Mutating a helical minibinder against a Glycera globin

The target was globin, monomeric component M-IV, from Glycera dibranchiata.

Target sequence: MGLSAAQRQVVASTWKDIAGSDNGAGVGKECFTKFLSAHHDIAAVFGFSGASDPGVADLGAKVLAQIGVAVSHLGDEGKMVAEMKAVGVRHKGYGYKHIKAEYFEPLGASLLSAMEHRIGGKMTAAAKDAWAAAYADISGALISGLQS

Starting binder: MSKEEFMEAFRKELAALLKDFRKDFKELISNPESDDEKLNKFMEKYYKRFMEIYDDYMRRSKDEETRRELEEYYKFFMMILMMAIIIFNFMMQ

Modelled complex:
Amino acid sequence: MGLSAAQRQVVASTWKDIAGSDNGAGVGKECFTKFLSAHHDIAAVFGFSGASDPGVADLGAKVLAQIGVAVSHLGDEGKMVAEMKAVGVRHKGYGYKHIKAEYFEPLGASLLSAMEHRIGGKMTAAAKDAWAAAYADISGALISGLQS
Amino acid sequence: MSKEEFMEAFRKELAALLKDFRKDFKELISNPESDDEKLNKFMEKYYKRFMEIYDDYMRRSKDEETRRELEEYYKFFMMILMMAIIIFNFMMQ
């Protein structure tokens, strides 16, 4: 588990383009808009009035800002994993043990799609693989904490 | 009971549960005193309520097509729990 040095470099360099002038807020909005549009029943449960709800944009901006923080720590993989695991450890209970990595995959797909839309051809096959690996590490660490 | 009536009954029970879920979750995230322990109790309450319904209908299901449809609702509910964690952690800050 973990990114190669080449993968870390690709993630860091493409993050600059993904973040743009808004620290990734636009990508975040698009990610959750796509996800909640594909999962309308989920959006309804949380009271979002639809994919254009201002709360969707706010959530997306905050999530992408945190991804930017994680990217700044790619050279310290132990710290990144520990921080995400700690989030999971705070959320213990019967329901948390049944949240699996596969349930994060649709959100990850929406995120990668939004990133690709933002940066176009800079989202190469290697960049997609690197971001998928980074997403898997982050969600895996969270799940490890939920299951501890 | 037909397969359609069976699944309609399940969906009605799930809808009632999700209506309560939505109300309680809004109260949880609106309260500045909410913490991880309150989220954990909320999640445990709704996981248990869902599993009571889900296990009952899985036990009473009579064919594989019905069980697979119920399993899709299980995945749907787990994704709702995942989203609750995300929203709580980012929208409470």
């Amino acid at each position: 588990m973990g990114l190669s040095a080449a993968q870390r470099q690709v993630v860091a360099s493409t993050w600059k383009d993904i973040a743009g002038s808004d620290n990734g807020a636009g990508v975040g909005k698009e990610c959750f808009t796509k996800f909640l549009s594909a999962h309308h029943d989920i959006a309804a449960v949380f009271g979002f009035s639809g994919a254009s709800d201002p709360g969707v944009a706010d959530l997306g901006a905050k999530v992408l800002a945190q991804i930017g923080v994680a990217v700044s720590h790619l050279g310290d993989e132990g710290k990144m994993v520990a921080e995400m695991k700690a989030v999971g450890v705070r959320h213990k209970g019967y329901g948390y043990k049944h949240i699996k990595a596969e349930y994060f995959e649709p959100l990850g797909a929406s995120l990668l799609s939004a990133m690709e839309h933002r940066i176009g051809g800079k989202m190469t096959a290697a960049a997609k693989d690197a971001w998928a690996a980074a997403y898997a590490d982050i969600s895996g660490a969270l799940i490890s904490g939920l299951q501890s | 009971m037909s397969k359609e009536e069976f699944m309609e009954a399940f969906r009605k029970e799930l809808a009632a549960l999700l209506k309560d879920f939505r109300k309680d979750f809004k109260e949880l995230i609106s309260n500045p005193e909410s913490d991880d322990e309150k989220l954990n109790k909320f999640m445990e309450k709704y996981y248990k309520r869902f599993m009571e319904i889900y296990d009952d209908y899985m036990r009473r299901s009579k064919d594989e097509e019905t069980r697979r449809e119920l399993e899709e609702y299980y995945k749907f509910f787990m994704m709702i729990l995942m989203m609750a964690i995300i929203i709580f952690n980012f929208m409470m800050q």

All structures and changes in binding described here were predicted by computation, and none was measured.

1. The first trial made Glu44→Asp/Met83→Leu in the starting binder, which served as the reference. Glu44 had rested against the target's Tyr94, and Met83 had reached the target's Phe32, Phe35, Ile42 and Phe46. Predicted binding was reduced. Asp44 found no steady partner, Leu83 kept only Phe46, and the binder's Asn40 lost its hydrogen bond to the target's Tyr96. The shorter side chains may have loosened both patches.

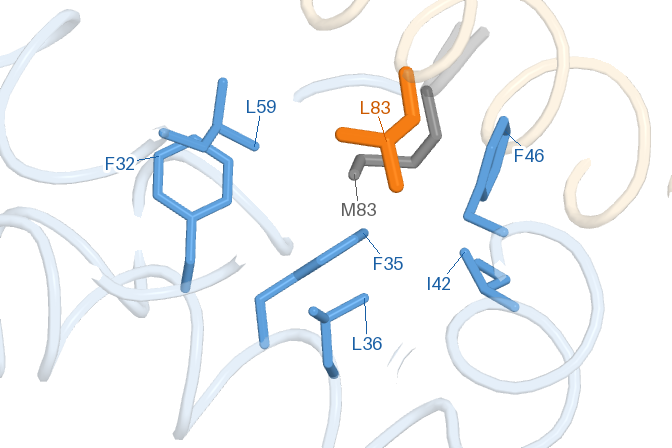
Met83→Leu, with the old side chain in gray, the new one in orange and target residues, including Phe32, Phe35, Ile42 and Phe46, in blue. These views use one predicted model apiece and draw its polar contacts as dashes; some don't hold up in repeat predictions, and the text doesn't count them.

2. Next came Phe25→Val/Leu39→Gln/Met79→Val/Met82→Trp. On the target, Phe25 had touched Phe46; Leu39, His91; Met79, Phe35, His39, Ile42 and Pro106; and Met82, Tyr103 and Phe104. Predicted affinity fell. Gln39 added a hydrogen bond to the target's His91, but Val79 retained only Ile42, and Trp82 traded Tyr103 for Ile99 and Leu142. Losing the long, flexible methionines plausibly spoiled the fit.

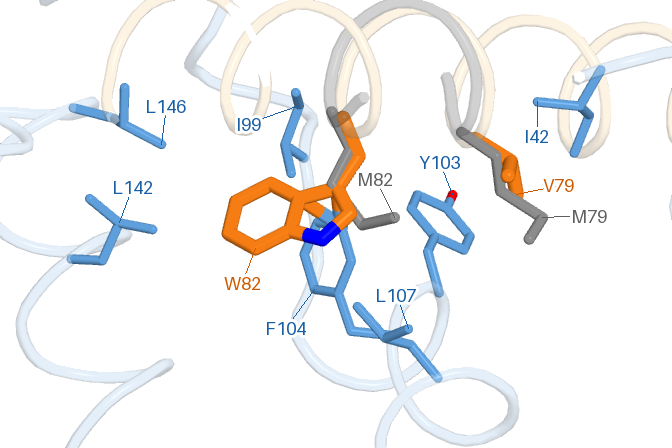
Met82→Trp and Met79→Val near the target's Ile42, Ile99, Tyr103, Phe104 and Leu142.

3. Met79→Trp/Met83→Ile replaced two methionines that shared the target's Phe35 and Ile42. This design was predicted to bind far more weakly. Trp79 kept its predecessor's partners and added a hydrogen bond to the target's Tyr103 backbone, while Ile83 lost Phe32 and Ile42. Binder hydrogen bonds to the target's Tyr96 and His98 also disappeared. The bulky ring may have disturbed the fit, though the contacts hardly explain so large a drop.

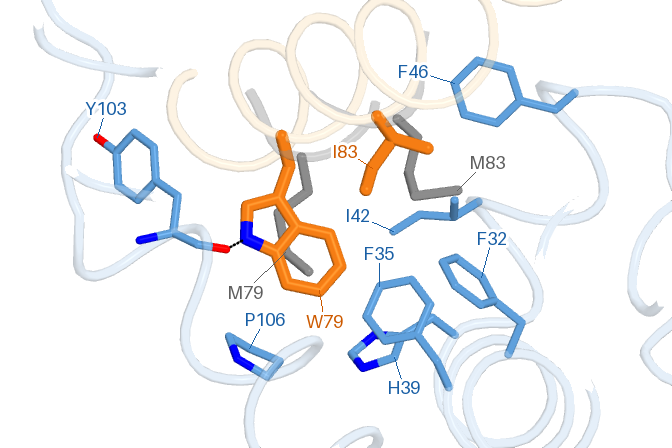
Met79→Trp and Met83→Ile among the target's Phe32, Phe35, Ile42, Phe46 and Tyr103.

4. In Ile85→Phe/Asn89→Glu, the isoleucine had lain against the target's Tyr96 and Leu146, and the asparagine had hydrogen-bonded to its Arg90 and His91. Predicted binding was improved, and this became the reference. Phe85 extended its reach to His91 and Leu142, while Glu89 formed a salt bridge with Arg90 and kept a hydrogen bond to His91. Fuller packing and charge pairing could each have contributed.

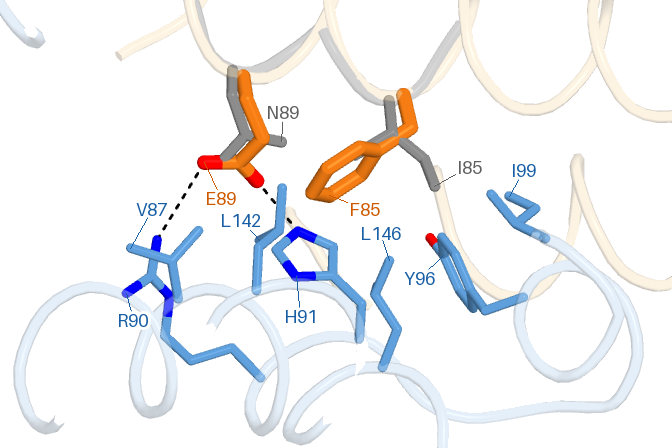
Ile85→Phe and Asn89→Glu beside the target's Arg90, His91, Tyr96, Leu142 and Leu146.

5. Ile80→Arg/Leu81→Phe changed one residue that contacted the target's Ile42, Val45 and Phe46 and another that grazed Gly95 and Ile99. The pair was predicted to be damaging. Arg80 made a salt bridge to the target's Asp41 and Phe81 settled against Gly95, but Val45 lost contact with both position 80 and the binder's Leu18. The salt bridge probably did not repay placing a charge in a hydrophobic patch.

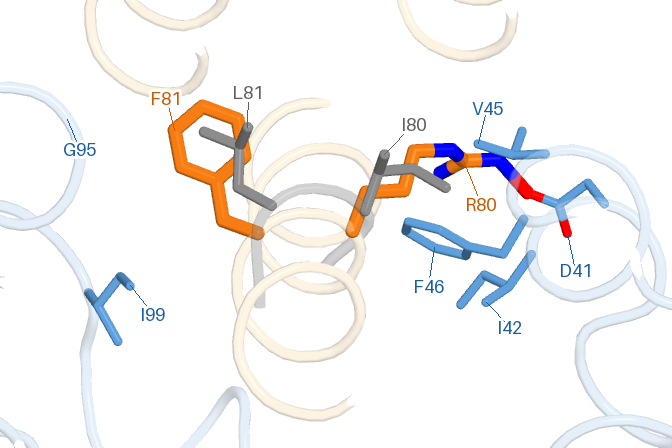
Ile80→Arg and Leu81→Phe with the target's Asp41, Ile42, Val45, Phe46 and Gly95.

6. Arg22→Ile/Glu89→Gln altered two charged residues. Arg22 had touched the target's Val45 and hydrogen-bonded to its Ala44 backbone, while Glu89 had paired with Arg90. Predicted affinity fell. Ile22 lay against Val45 and Phe46 without the hydrogen bond, and Gln89 kept only its bond to His91. Glutamine resembles glutamate in shape, so the missing charge may have mattered, as may the lost backbone bond.

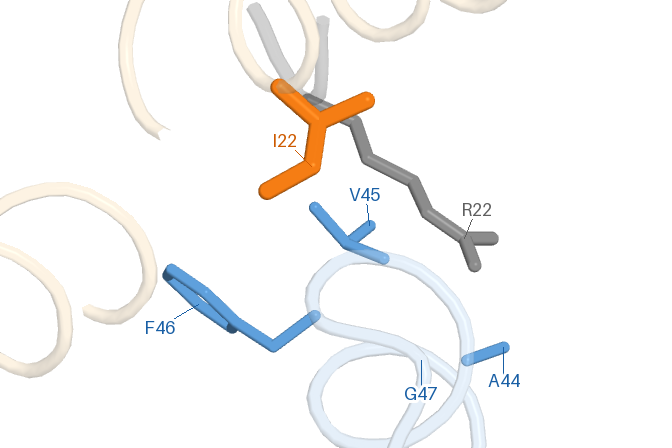
Arg22→Ile next to the target's Ala44, Val45 and Phe46.

7. Phe25→Tyr/Ala84→Arg changed two residues that both met the target's Phe46. The result was predicted to bind more weakly. Neither new side chain held a steady contact, and the binder shifted, pulling its Phe21 off the target's Val45 and Phe46. An added hydroxyl and a long, charged side chain probably suited this nonpolar spot poorly.

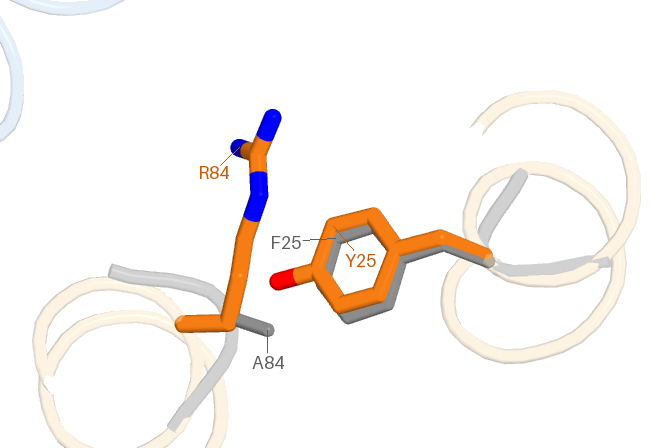
Ala84→Arg and Phe25→Tyr, with the old binder laid onto the new pose and no target residue near enough to draw.

8. This trial combined Leu39→His/Tyr74→Asn/Phe76→Tyr/Ile80→Asn. On the target, Leu39 had touched Tyr96; Tyr74, lightly, His98 and Tyr103; Phe76, Asp41 and Ile42; and Ile80, Ile42, Val45 and Phe46. Predicted binding was reduced. His39 hydrogen-bonded to Tyr96 and Tyr76 kept the same partners, but Asn80 lost Ile42, and the binder's Asp36 lost its salt bridge to the target's Arg90. As in trial 5, polarity at position 80 was one possible cause.

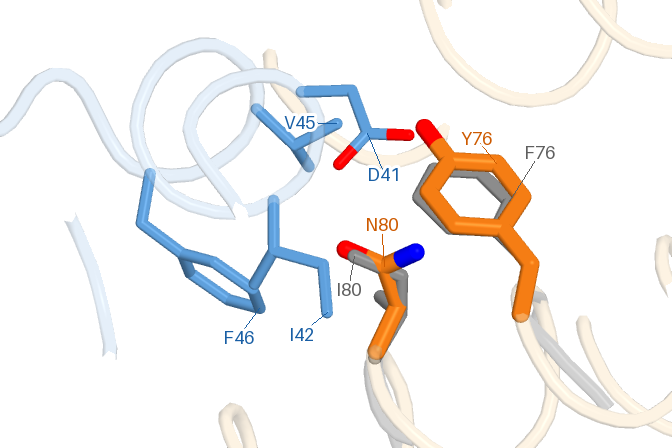
Ile80→Asn and Phe76→Tyr facing the target's Asp41, Ile42, Val45 and Phe46.

9. Before Phe25→Leu/Leu39→Val/Met43→Trp/Met78→Ser, Phe25 had met the target's Phe46, Leu39 and Met43 its Tyr96, and Met78 its His98 and Tyr103. The combination was predicted to be damaging. The binder shifted again: Leu25 and Val39 had no steady partners, Trp43 only brushed Tyr96, and Ser78 touched Ile99 instead. Weakening several hydrophobic supports at once probably unseated it.

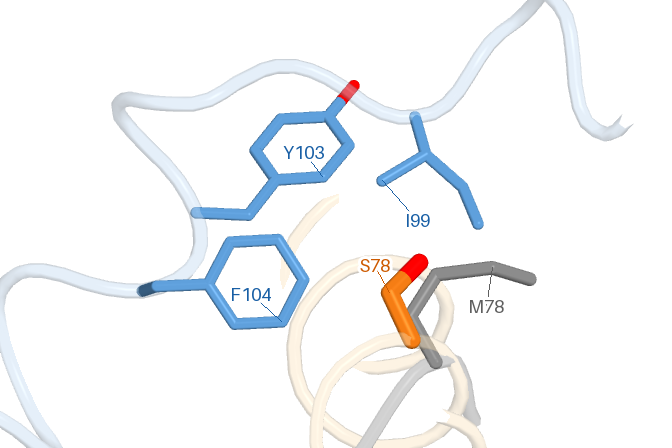
Met78→Ser near the target's Ile99, Tyr103 and Phe104, with the old binder laid onto the new pose.

10. Asn40→Asp/Met91→Ala followed. Asn40 had sat against the target's His91, Lys92 and Tyr96, hydrogen-bonding to the last, and Met91 had touched its Asp58 and Leu59. Predicted affinity rose, making this the reference. Asp40 hydrogen-bonded to His91, Tyr96 and the Lys92 backbone, while Ala91 only skimmed Lys62. A carboxylate likely suited this region of hydrogen-bond donors and basic residues, although trimming the methionine may also have helped.

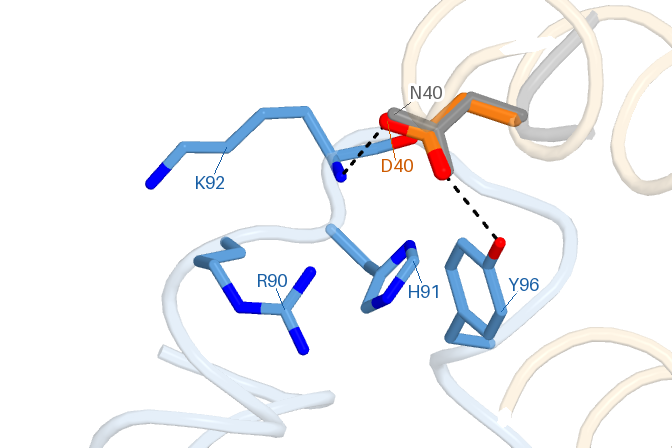
Asn40→Asp with the target's Arg90, His91, Lys92 and Tyr96.

11. Glu44→Asp/Met83→Leu was then tried on the new reference, where Glu44 only brushed the target's Gly93, Tyr94 and Gly95, and Met83 touched Phe32, Phe35 and Phe46. Predicted binding was essentially unchanged. Leu83 again kept only Phe46, but Asp44 now hydrogen-bonded to the Tyr94 backbone. The contrast with trial 1 suggested that a mutation's cost depended on its surroundings, perhaps here on Asp40 steadying that stretch of the target.

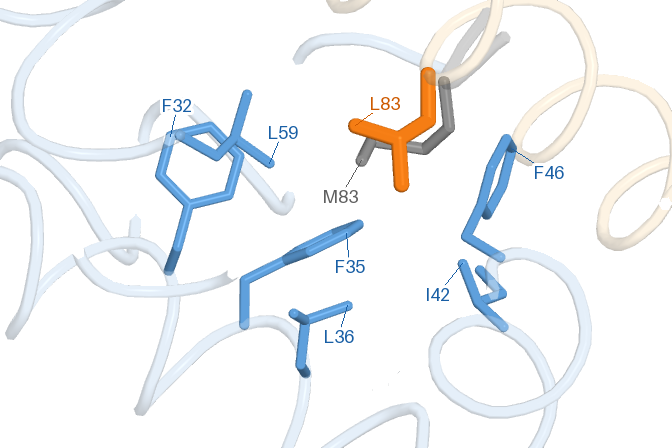
Met83→Leu near the target's Phe32, Phe35 and Phe46.

12. In Met82→Trp/Phe85→Leu, the methionine had contacted the target's Tyr103 and Phe104, and the phenylalanine its His91, Tyr96, Leu142 and Leu146. The design was predicted to bind more weakly. Trp82 exchanged Tyr103 for Ile99, and Leu85 lost Tyr96 and Leu142. Moving the aromatic bulk from position 85 to 82 apparently filled the space less well.

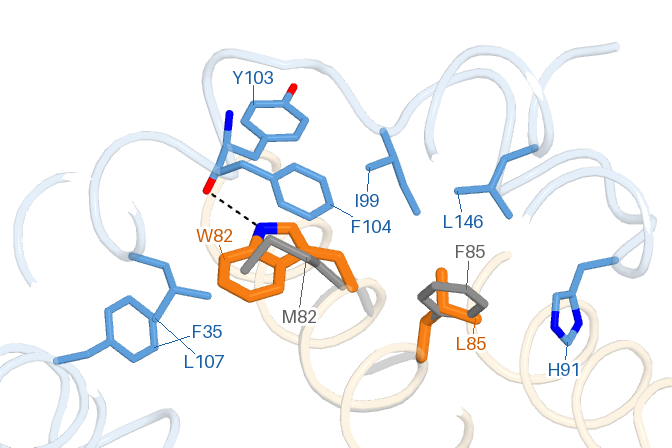
Phe85→Leu and Met82→Trp among the target's His91, Ile99, Tyr103, Phe104 and Leu146.

13. Tyr47→Phe/Glu89→Ser changed a tyrosine that hydrogen-bonded to the target's His98 and the glutamate that engaged its Arg90 and His91. Predicted affinity fell. Phe47 still lay against Tyr94, Gly95 and His98 but had no hydroxyl to bond with, and Ser89 made no steady contact. Either polar loss could have been responsible.

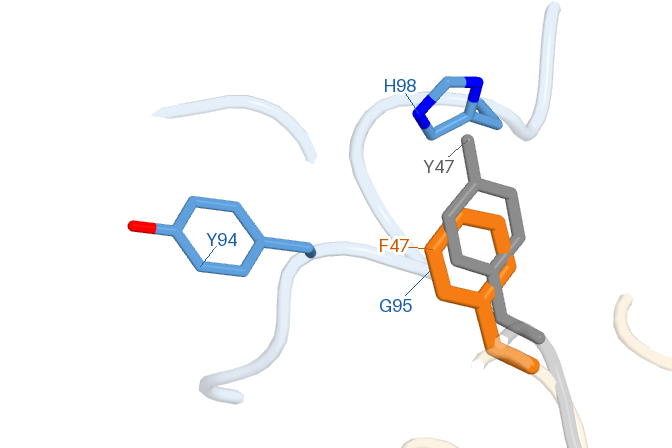
Tyr47→Phe against the target's Tyr94, Gly95 and His98.

14. For Leu39→Phe/Ile87→Met, the leucine had grazed the target's His91 and Tyr96, and the isoleucine had touched its Phe46, Phe48 and Leu59. The pair was predicted to be tolerated, with no clear gain, so the reference stayed. Phe39 rested on His91 and Met87 kept all three partners. Both positions seemed to allow some hydrophobic variety.

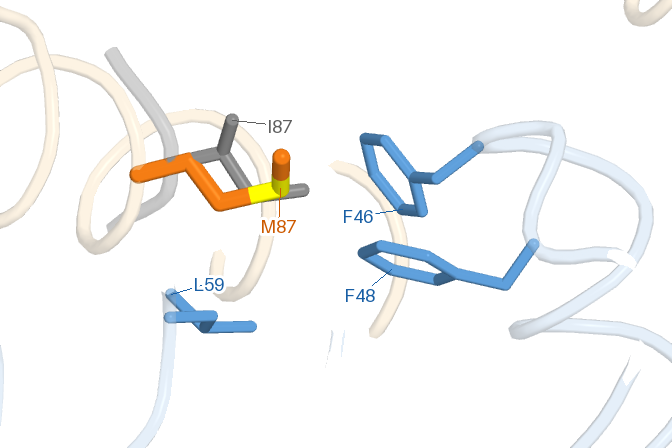
Ile87→Met beside the target's Phe46, Phe48 and Leu59.

15. Leu39→Phe/Tyr74→Glu/Ile80→Val/Met83→Leu came next. Leu39 had lightly touched the target's His91 and Tyr96, and Tyr74 its His98 and Tyr103, while Ile80 and Met83 lay in the hydrophobic patch around Phe46. The set was predicted to be advantageous and became the reference. Phe39 and the binder's Phe88 both met the target's His91, Val80 kept all its partners, Leu83 kept only Phe46, and Glu74 had no steady contact. These modest changes did not clearly explain the gain, and no single mutation could be credited.

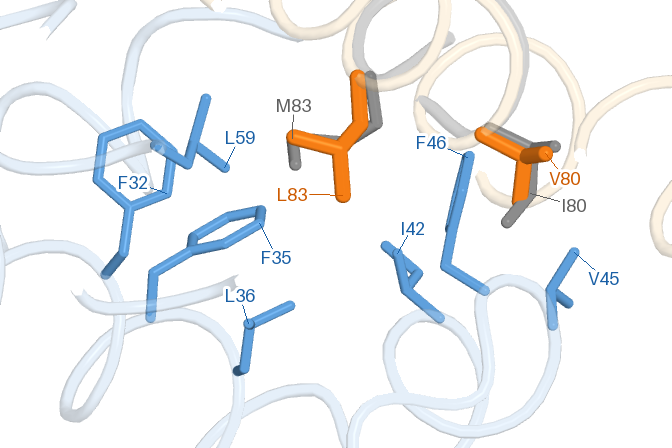
Met83→Leu and Ile80→Val near the target's Phe35, Ile42, Val45 and Phe46.

16. Phe39→Gln/Glu44→Ile replaced the ring on the target's His91 and a glutamate that skimmed its Gly93 and Tyr94. Predicted binding was reduced. Ile44 leaned on Tyr94, but Gln39 had no steady partner, and the binder's Asp40 lost its hydrogen bonds to the target's Lys92 and Tyr96. That disruption probably outweighed the new bonds from binder Tyr47 to the target's backbone.

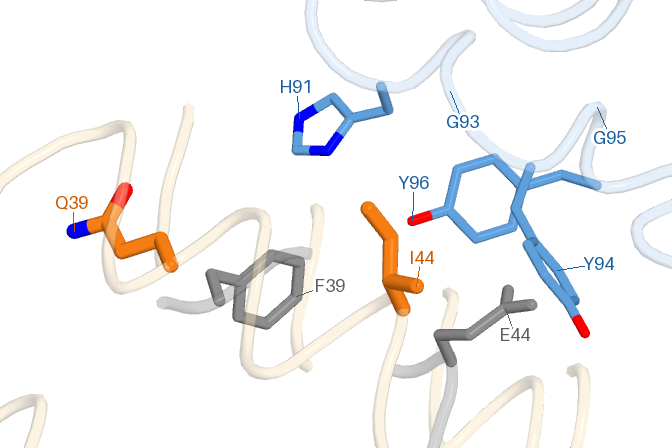
Glu44→Ile and Phe39→Gln along the target's His91, Gly93, Tyr94 and Tyr96.

17. In Phe25→Met/Met82→Gln, the old residues had touched the target's Phe46 and its Tyr103 and Phe104, respectively. The mutations were predicted to be damaging. Both replacements kept those partners, and Gln82 even hydrogen-bonded to the backbone of Tyr103 and Phe104. The contacts therefore explained little, though burying an amide or giving up the ring at position 25 may have carried a cost.

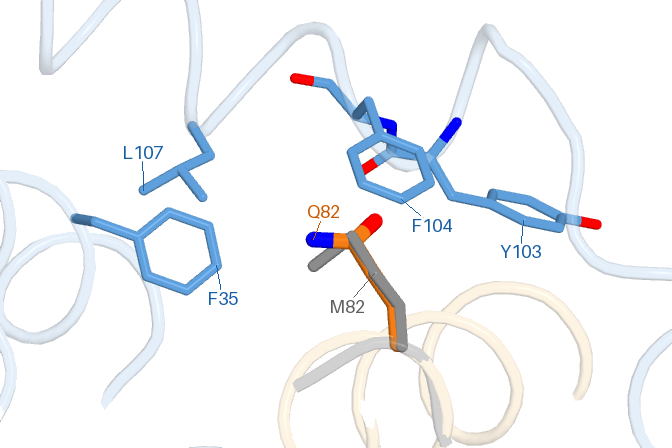
Met82→Gln beside the target's Phe35, Tyr103, Phe104 and Leu107.

18. Asp40→Ser/Glu44→Arg/Leu83→Ile/Glu89→Ser changed four positions. Asp40 and Glu89 had made polar contacts along the target's Arg90, His91, Lys92 and Tyr96, Glu44 had brushed Gly93 and Tyr94, and Leu83 had touched Phe46. Predicted affinity fell. Ser40 bonded to His91 and the Arg90 backbone, Arg44 contacted Gly93 and Tyr94, and Ile83 added Phe35, but Ser89 lost the salt bridge. Removing three negative charges and adding a positive one near this basic stretch was the likely problem.

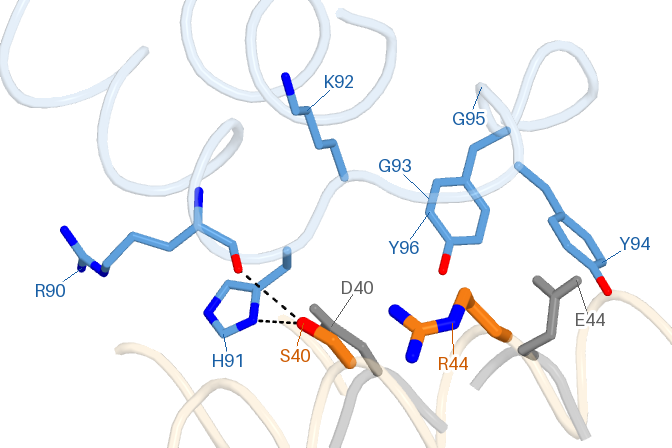
Asp40→Ser and Glu44→Arg along the target's Arg90, His91, Lys92, Tyr94 and Tyr96.

The best design was the reference from trial 15, carrying Leu39→Phe/Asn40→Asp/Tyr74→Glu/Ile80→Val/Met83→Leu/Ile85→Phe/Asn89→Glu/Met91→Ala. It was predicted to bind far more tightly than the starting binder, with a confidently modelled interface.

Final binder: MSKEEFMEAFRKELAALLKDFRKDFKELISNPESDDEKFDKFMEKYYKRFMEIYDDYMRRSKDEETRRELEEYEKFFMMVLMLAFIIFEFAMQ

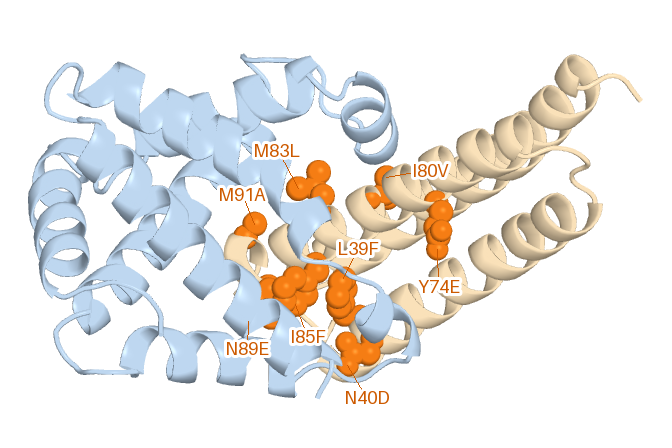
The final complex, with the target in pale blue, the binder in pale orange and side chains that differ from the start as orange spheres.

Because mutations always came in groups, the lessons for individual positions remained inferences. The predictions favored acidic residues at binder positions 36, 40 and 89, facing the target's Arg90, His91, Lys92 and Tyr96, and a phenylalanine at 85 to reach His91, Leu142 and Leu146. Around the target's Ile42, Val45 and Phe46, they favored a nonpolar surface built from Phe21, Phe25, Val80, Leu83, Ala84 and Ile87. Flexible methionines at binder positions 78, 79 and 82 suited the region around the target's Tyr103, while binder Arg22 and Tyr47 supplied hydrogen bonds to the target's Ala44 and His98.

The predictions disfavored designs with tryptophan at binder position 43, 79 or 82, polar or charged residues at 80, 82 or 84, any tested replacement of Phe25, or loss of the charge at 89. New hydrogen bonds and salt bridges often appeared in designs predicted to bind more weakly, so what the predictions favored was polar pairing along the target's basic stretch with the hydrophobic patches kept nonpolar.